# Designing an antibody Fv against a DUF2283 protein

The target is a DUF2283 domain-containing protein from Cyanophyceae.

Target sequence: MDNLKIYHDQQAKTLTIWFDDPQKEFLVDEVEENLSLIKDQQGNIIGIERLNYLGTKLDASKVEFVDF

Starting Fv, numbered sequentially along each chain: VH: EVKLVESGGGLVKPGGSLKLSCAASGFDVDSYHMSWVRQTPEKRLEWVVSIERDGSTNYLDSVKGRFTVSRDNARNILYLQMTSLRSEDTAMYFCARIHIRGGSGSTYMDVWGAGTSVTVSS VL: DVLMTQTPLSLPVSLGDQASISCRSSQTLVDSDGVNYLDWFLQKPGQSPKLLIYKASARASGVPDRFSGSGSGTDFTLKISRVEAEDLGVYYCFQNIQEPYTFGGGTKLEIK

All structures and binding effects here are predicted by computation rather than measured in a laboratory.

## CDR-L2 and its surroundings

Problem 1. VL Arg59 hydrogen-bonds backbone to backbone with target Phe26 and Val28 and rests against Leu27. What is the predicted verdict on VL R59Y?

Solution. Beneficial, so this becomes the incumbent, the design that subsequent steps build on. Tyrosine keeps those contacts and adds packing against target Phe26, probably a favorable meeting of aromatic rings.

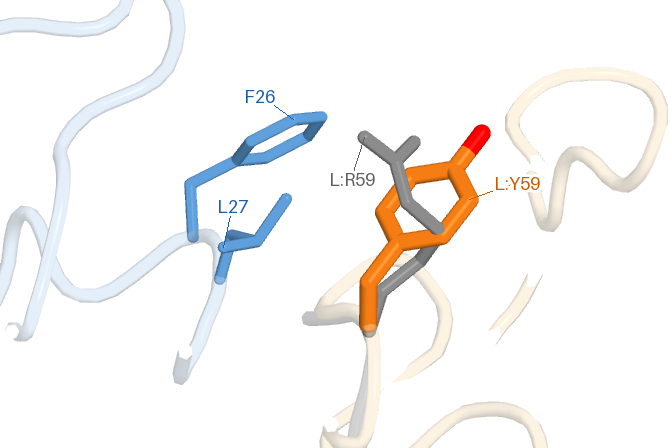
VL R59Y beside target Phe26 and Leu27, with the old side chain gray, the new one orange and target residues blue. Only one of the repeated predictions is pictured each time, with dashes for its possible hydrogen bonds; some don't hold up in repeat predictions, and the text doesn't count them.

Problem 2. VL Ser61 hydrogen-bonds to the backbone of target Val28 and Glu30. What affinity change is expected from VL S61W?

Solution. None to speak of, and serine stays. Tryptophan lies against target Asp29 and Glu30 but loses the Val28 bond, perhaps an even trade.

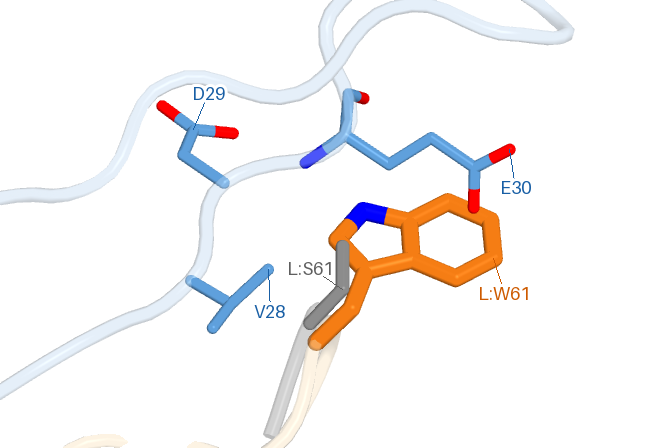
VL S61W beside target Val28, Asp29 and Glu30.

Problem 3. VH Tyr32 grazes target Ala12 and Thr14, while VL Ala58 contacts Phe26. Does VH Y32F with VL A58S raise predicted binding?

Solution. It does, and both are kept. Phenylalanine only brushes target Ala12, while serine retains Phe26 and bonds to the Glu25 backbone. That bond may help, though this step cannot separate the substitutions.

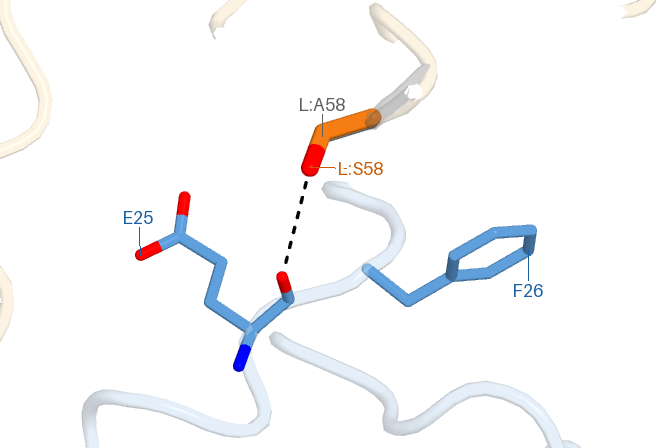
VL A58S beside target Glu25 and Phe26.

Problem 4. VH Asp54 has no stable contact, VH Tyr108 skims target Val28, and VL Ser58 engages Glu25 and Phe26. Is modelled binding preserved with VH D54R, VH Y108F and VL S58K?

Solution. No, it falls sharply, and the incumbent stands. Arginine grazes target Gln11, phenylalanine finds no partner, and lysine keeps serine's contacts. VL Tyr54 loses its packing against target Val28, but these small shifts hardly explain the drop.

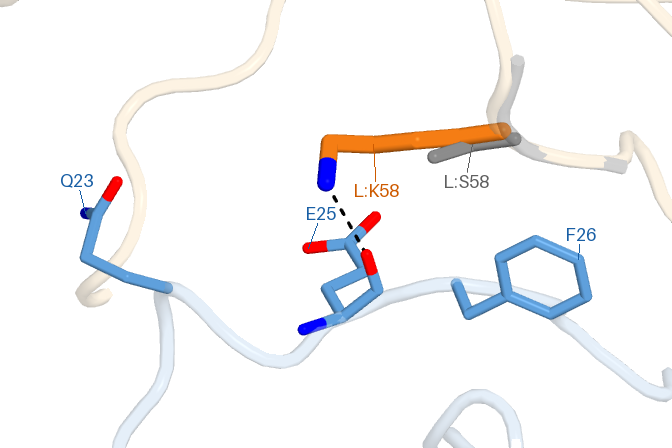
VL S58K beside target Gln23, Glu25 and Phe26.

Problem 5. VH Arg53 salt-bridges target Asp9 and touches Gln11. VL Ser58 bonds to target Glu25, and VL Ser61 to Val28 and Glu30. Do we expect gain, loss or no change from VH R53N, VL S58P and VL S61V?

Solution. Essentially no change, so none is kept. The salt bridge and serine bonds go. Asparagine's backbone bonds to target Gln11, proline meets Glu25 and Phe26, and valine meets Val28, possibly compensating.

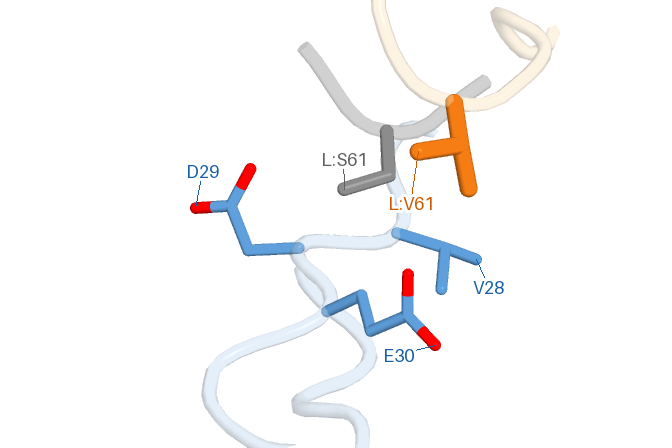
VL S61V beside target Val28, Asp29 and Glu30.

## CDR-H3, CDR-H1 and CDR-L2

Problem 6. VH Gly102 bonds through its backbone to target Trp18. What is the predicted effect of VH G102P?

Solution. Positive, and proline is adopted. It keeps the bond and adds packing against target Tyr7. Its ring may also stiffen the loop in a useful shape.

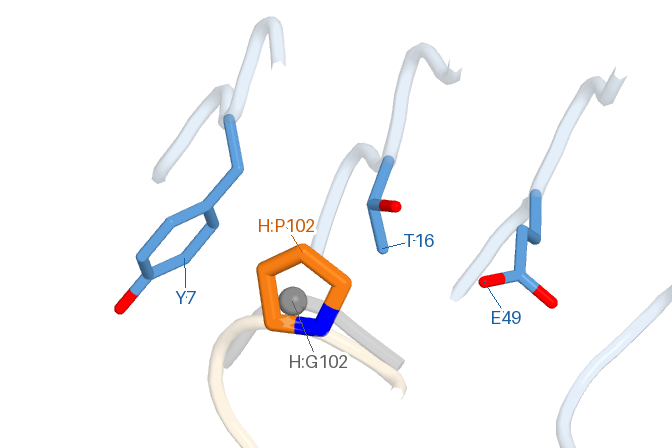
VH G102P beside target Tyr7, Thr16 and Glu49.

Problem 7. VH Ser31 bonds to the target's Gln11 backbone. VL Tyr54 and VL Ser58 both bond to target Glu25 and touch Val28 and Phe26, respectively. What is the computed verdict on VH S31Y, VL Y54N and VL S58R?

Solution. Beneficial, and all three carry forward. Tyrosine covers target Gln11 and Ala12, asparagine disengages, and arginine bonds to Gln23 while touching Glu25. CDR-H3 also gains contacts with target Thr16 and Gln23. Together these apparently outweigh the losses, including VH Asp28's salt bridge to target Lys13.

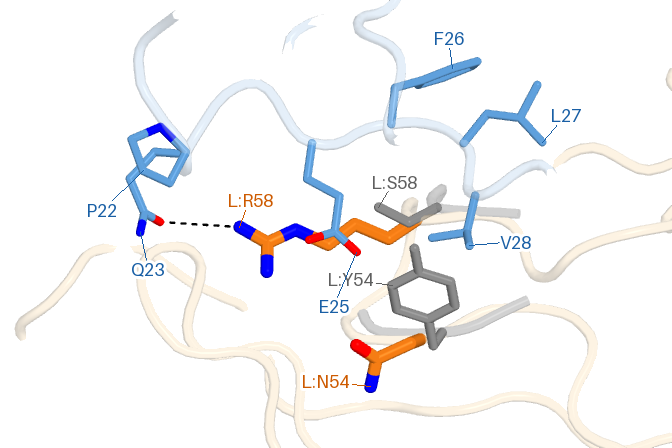
VL S58R and Y54N beside target Pro22, Gln23 and Glu25 through Val28.

Problem 8. VH Tyr31 contacts target Gln11 and Ala12, VH Pro102 meets Tyr7 and Thr16, and VL Tyr59 meets Phe26. What affinity change is expected from VH Y31S, VH P102G and VL Y59R?

Solution. A large decrease, so the incumbent stays. All three replacements hydrogen-bond to the target, yet these positions stop packing against its Ala12, Tyr7, Thr16 and Phe26. The rings seem collectively to supply something hydrogen bonds do not.

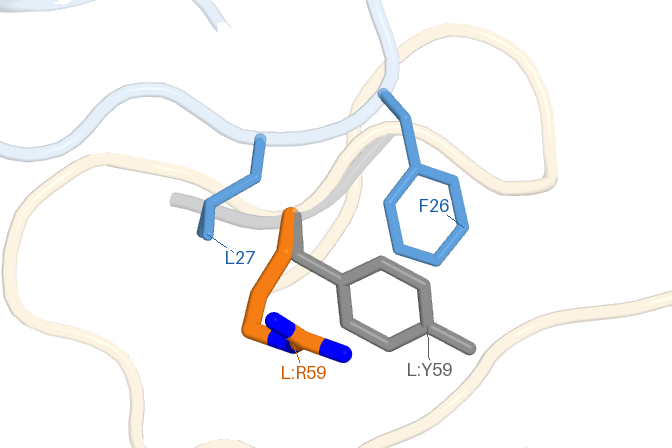
VL Y59R beside target Phe26 and Leu27.

Problem 9. VH Pro102 sits against target Tyr7 and Thr16 and bonds to Trp18. Does VH P102D raise predicted binding?

Solution. No, it lowers it, and proline stays. Aspartate keeps target Tyr7 and Trp18 but loses Thr16 and puts negative charge near Asp9, which probably repels it.

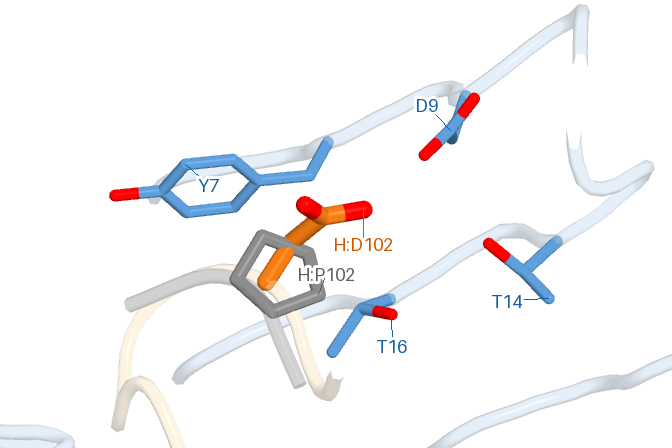
VH P102D beside target Tyr7, Asp9, Thr14 and Thr16.

Problem 10. VL Tyr59 leans on target Phe26 and pairs with the backbone of that strand. Is modelled binding preserved with VL Y59F?

Solution. Yes, essentially, and the incumbent is unchanged. Phenylalanine keeps these contacts and touches target Leu27, suggesting that the hydroxyl is dispensable.

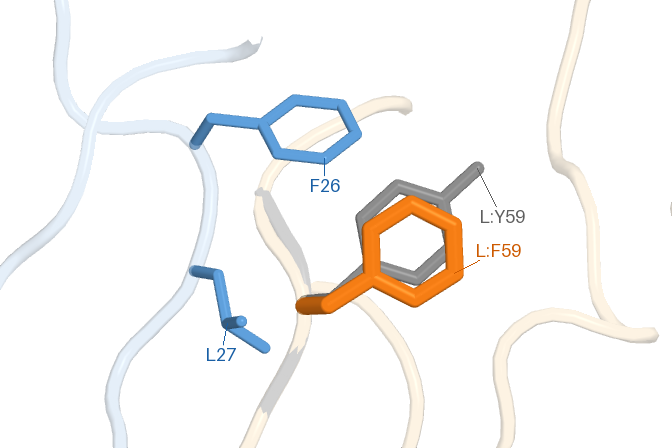
VL Y59F beside target Phe26 and Leu27.

## Around the VH loops

Problem 11. VH Tyr31 lies against target Gln11 and Ala12. Is the prediction gain, loss or no change for VH Y31F?

Solution. No real change, so tyrosine stays. Phenylalanine covers the same residues, so again the hydroxyl appears to add little.

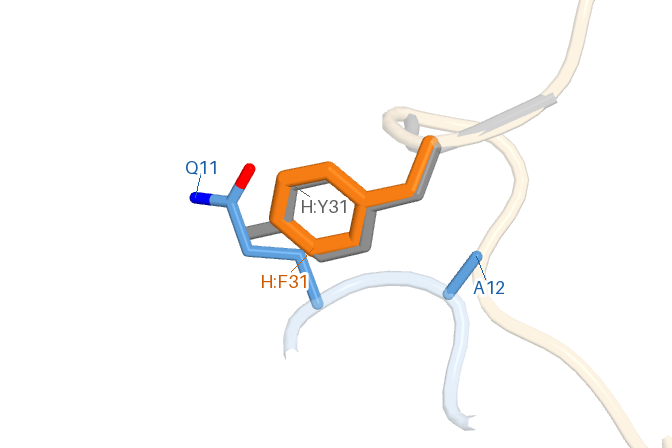
VH Y31F beside target Gln11 and Ala12.

Problem 12. VH Arg53 engages target Asp9 and Gln11, VH Ser106 bonds to Glu25, and VL Val35 has no lasting contact. What is the computed effect of VH R53S, VH S106A and VL V35F?

Solution. Negative, strongly so, and all are discarded. Phenylalanine reaches target Gln23, but both VH positions lose their polar contacts, and two other bonds to Gln23 disappear. The losses probably add up, since step 5 tolerates losing the Asp9 salt bridge.

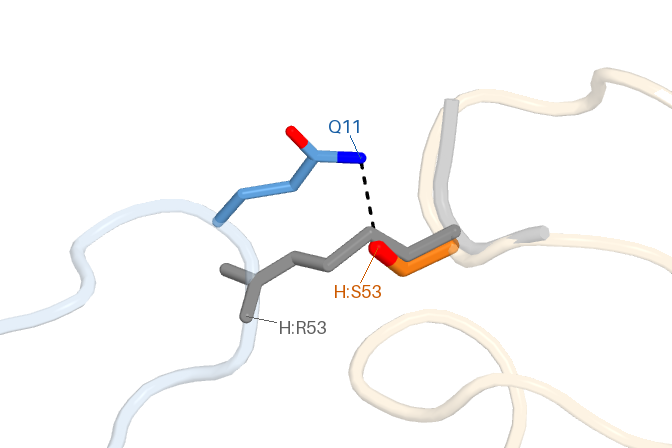
VH R53S near target Gln11, with the old binder overlaid on the new pose.

Problem 13. VH Tyr31 covers target Gln11 and Ala12. VH Ser104 nestles against target Trp18 and Pro22 and bonds to Gln23 and Glu25. What is the predicted verdict on VH Y31I with VH S104P?

Solution. Highly detrimental, and neither is kept. Isoleucine preserves tyrosine's contacts, whereas proline loses all of serine's. Proline, lacking both a hydroxyl and a backbone NH, is the likelier cause, though it is not tested alone.

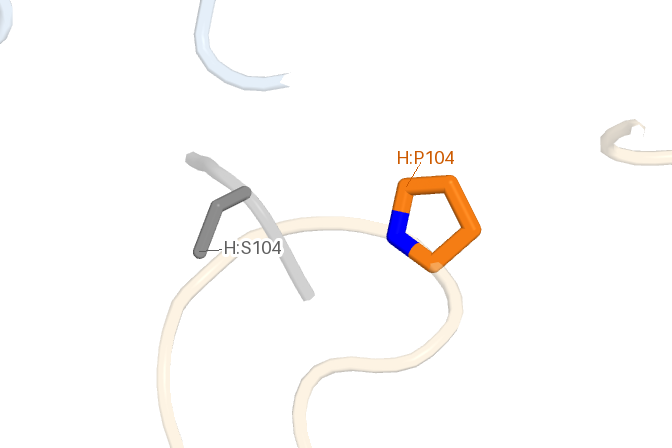
VH S104P, with the old binder overlaid on the new pose and no target residue near enough to draw.

Problem 14. VH Pro102 contacts target Tyr7 and Thr16, while VL Arg58 bonds to Gln23. What affinity change is expected from VH P102S with VL R58H?

Solution. A decrease, so the incumbent holds. Serine keeps target Tyr7 but loses Thr16. Histidine trades target Gln23 for Phe26 and the Glu25 backbone, and VH Gly103 also releases Gln23. A looser CDR-H3 may contribute, but either substitution could be responsible.

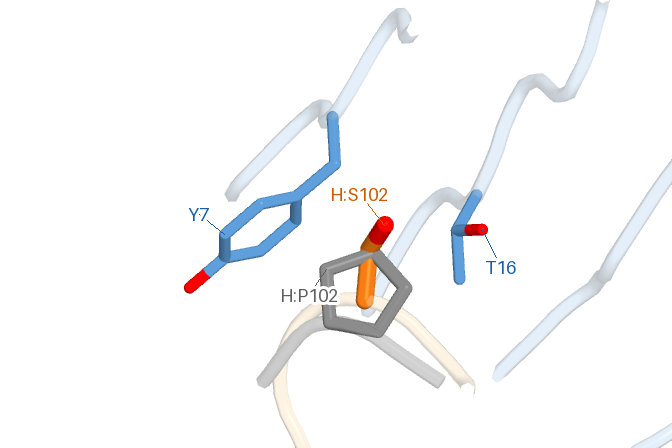
VH P102S beside target Tyr7 and Thr16.

Problem 15. VH Ser104 fits among target Trp18, Pro22, Gln23 and Glu25. Does VH S104E raise predicted binding?

Solution. No, it lowers it greatly, and serine stays. Glutamate retains only the packing against target Pro22 and sits near the likewise negative Glu25. Neighboring CDR-H3 contacts also break, suggesting that charge and bulk unsettle the loop.

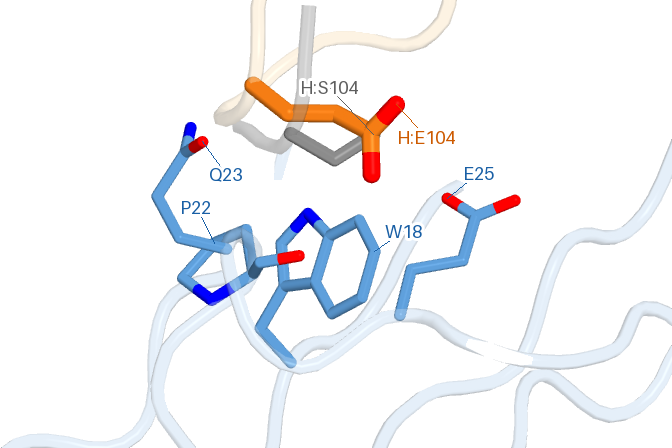
VH S104E beside target Trp18, Pro22, Gln23 and Glu25.

Problem 16. VH Phe32 touches target Ala12. Is modelled binding preserved with VH F32Y?

Solution. Yes, essentially, and phenylalanine stays. Tyrosine adds a bond to the target's Ala12 backbone, which may only repay the cost of taking its hydroxyl out of water.

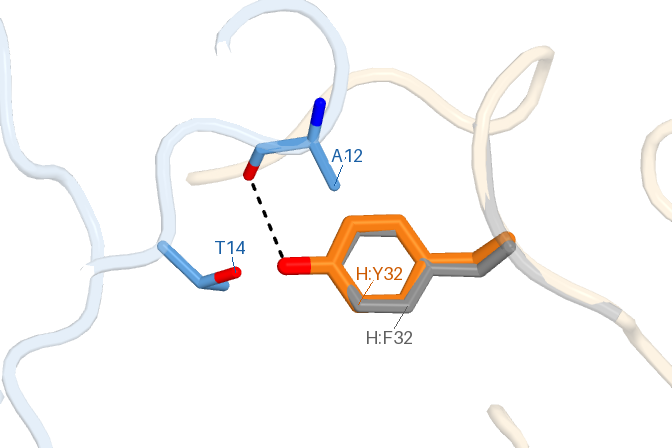
VH F32Y beside target Ala12 and Thr14.

## The whole interface

The best design carries VH S31Y, Y32F and G102P with VL Y54N, A58R and R59Y. It is predicted to bind far better than the start, with a confidently modelled interface.

Final sequence: VH: EVKLVESGGGLVKPGGSLKLSCAASGFDVDYFHMSWVRQTPEKRLEWVVSIERDGSTNYLDSVKGRFTVSRDNARNILYLQMTSLRSEDTAMYFCARIHIRPGSGSTYMDVWGAGTSVTVSS VL: DVLMTQTPLSLPVSLGDQASISCRSSQTLVDSDGVNYLDWFLQKPGQSPKLLINKASRYASGVPDRFSGSGSGTDFTLKISRVEAEDLGVYYCFQNIQEPYTFGGGTKLEIK

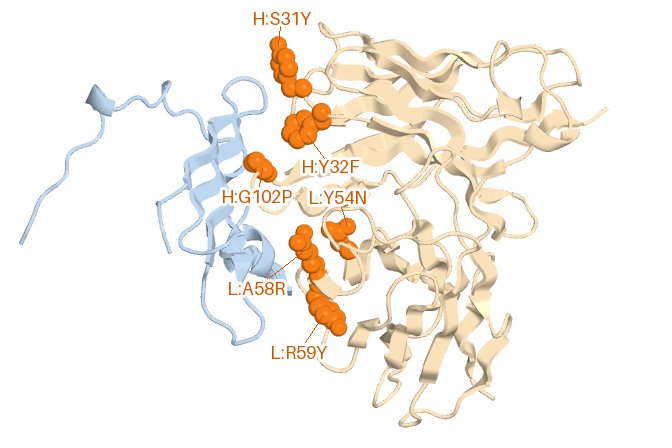
The final complex, with the target pale blue, the binder pale orange and changed side chains as orange spheres.

In CDR-H3, the predictions favor proline at VH 102 against target Tyr7 and Thr16, and a small hydrogen-bonding serine at VH 104. Around them, VH His99, Arg101 and Ser106 supply polar partners for target Glu49 and Glu25, while VH Arg53 pairs with target Asp9.

They also favor an aromatic ring at VL 59 against target Phe26. Tyrosine and phenylalanine serve about equally there and at VH 31 and 32, while extra bulk at VL 61 brings no evident benefit. The ring at VH 31 and arginine at VL 58 are supported only in combination with other substitutions.

The predictions disfavor acidic side chains at VH 102 and 104, next to target Asp9 and Glu25, and combinations that strip away CDR-H3's hydrogen bonds to both Gln23 and Glu25 of the target.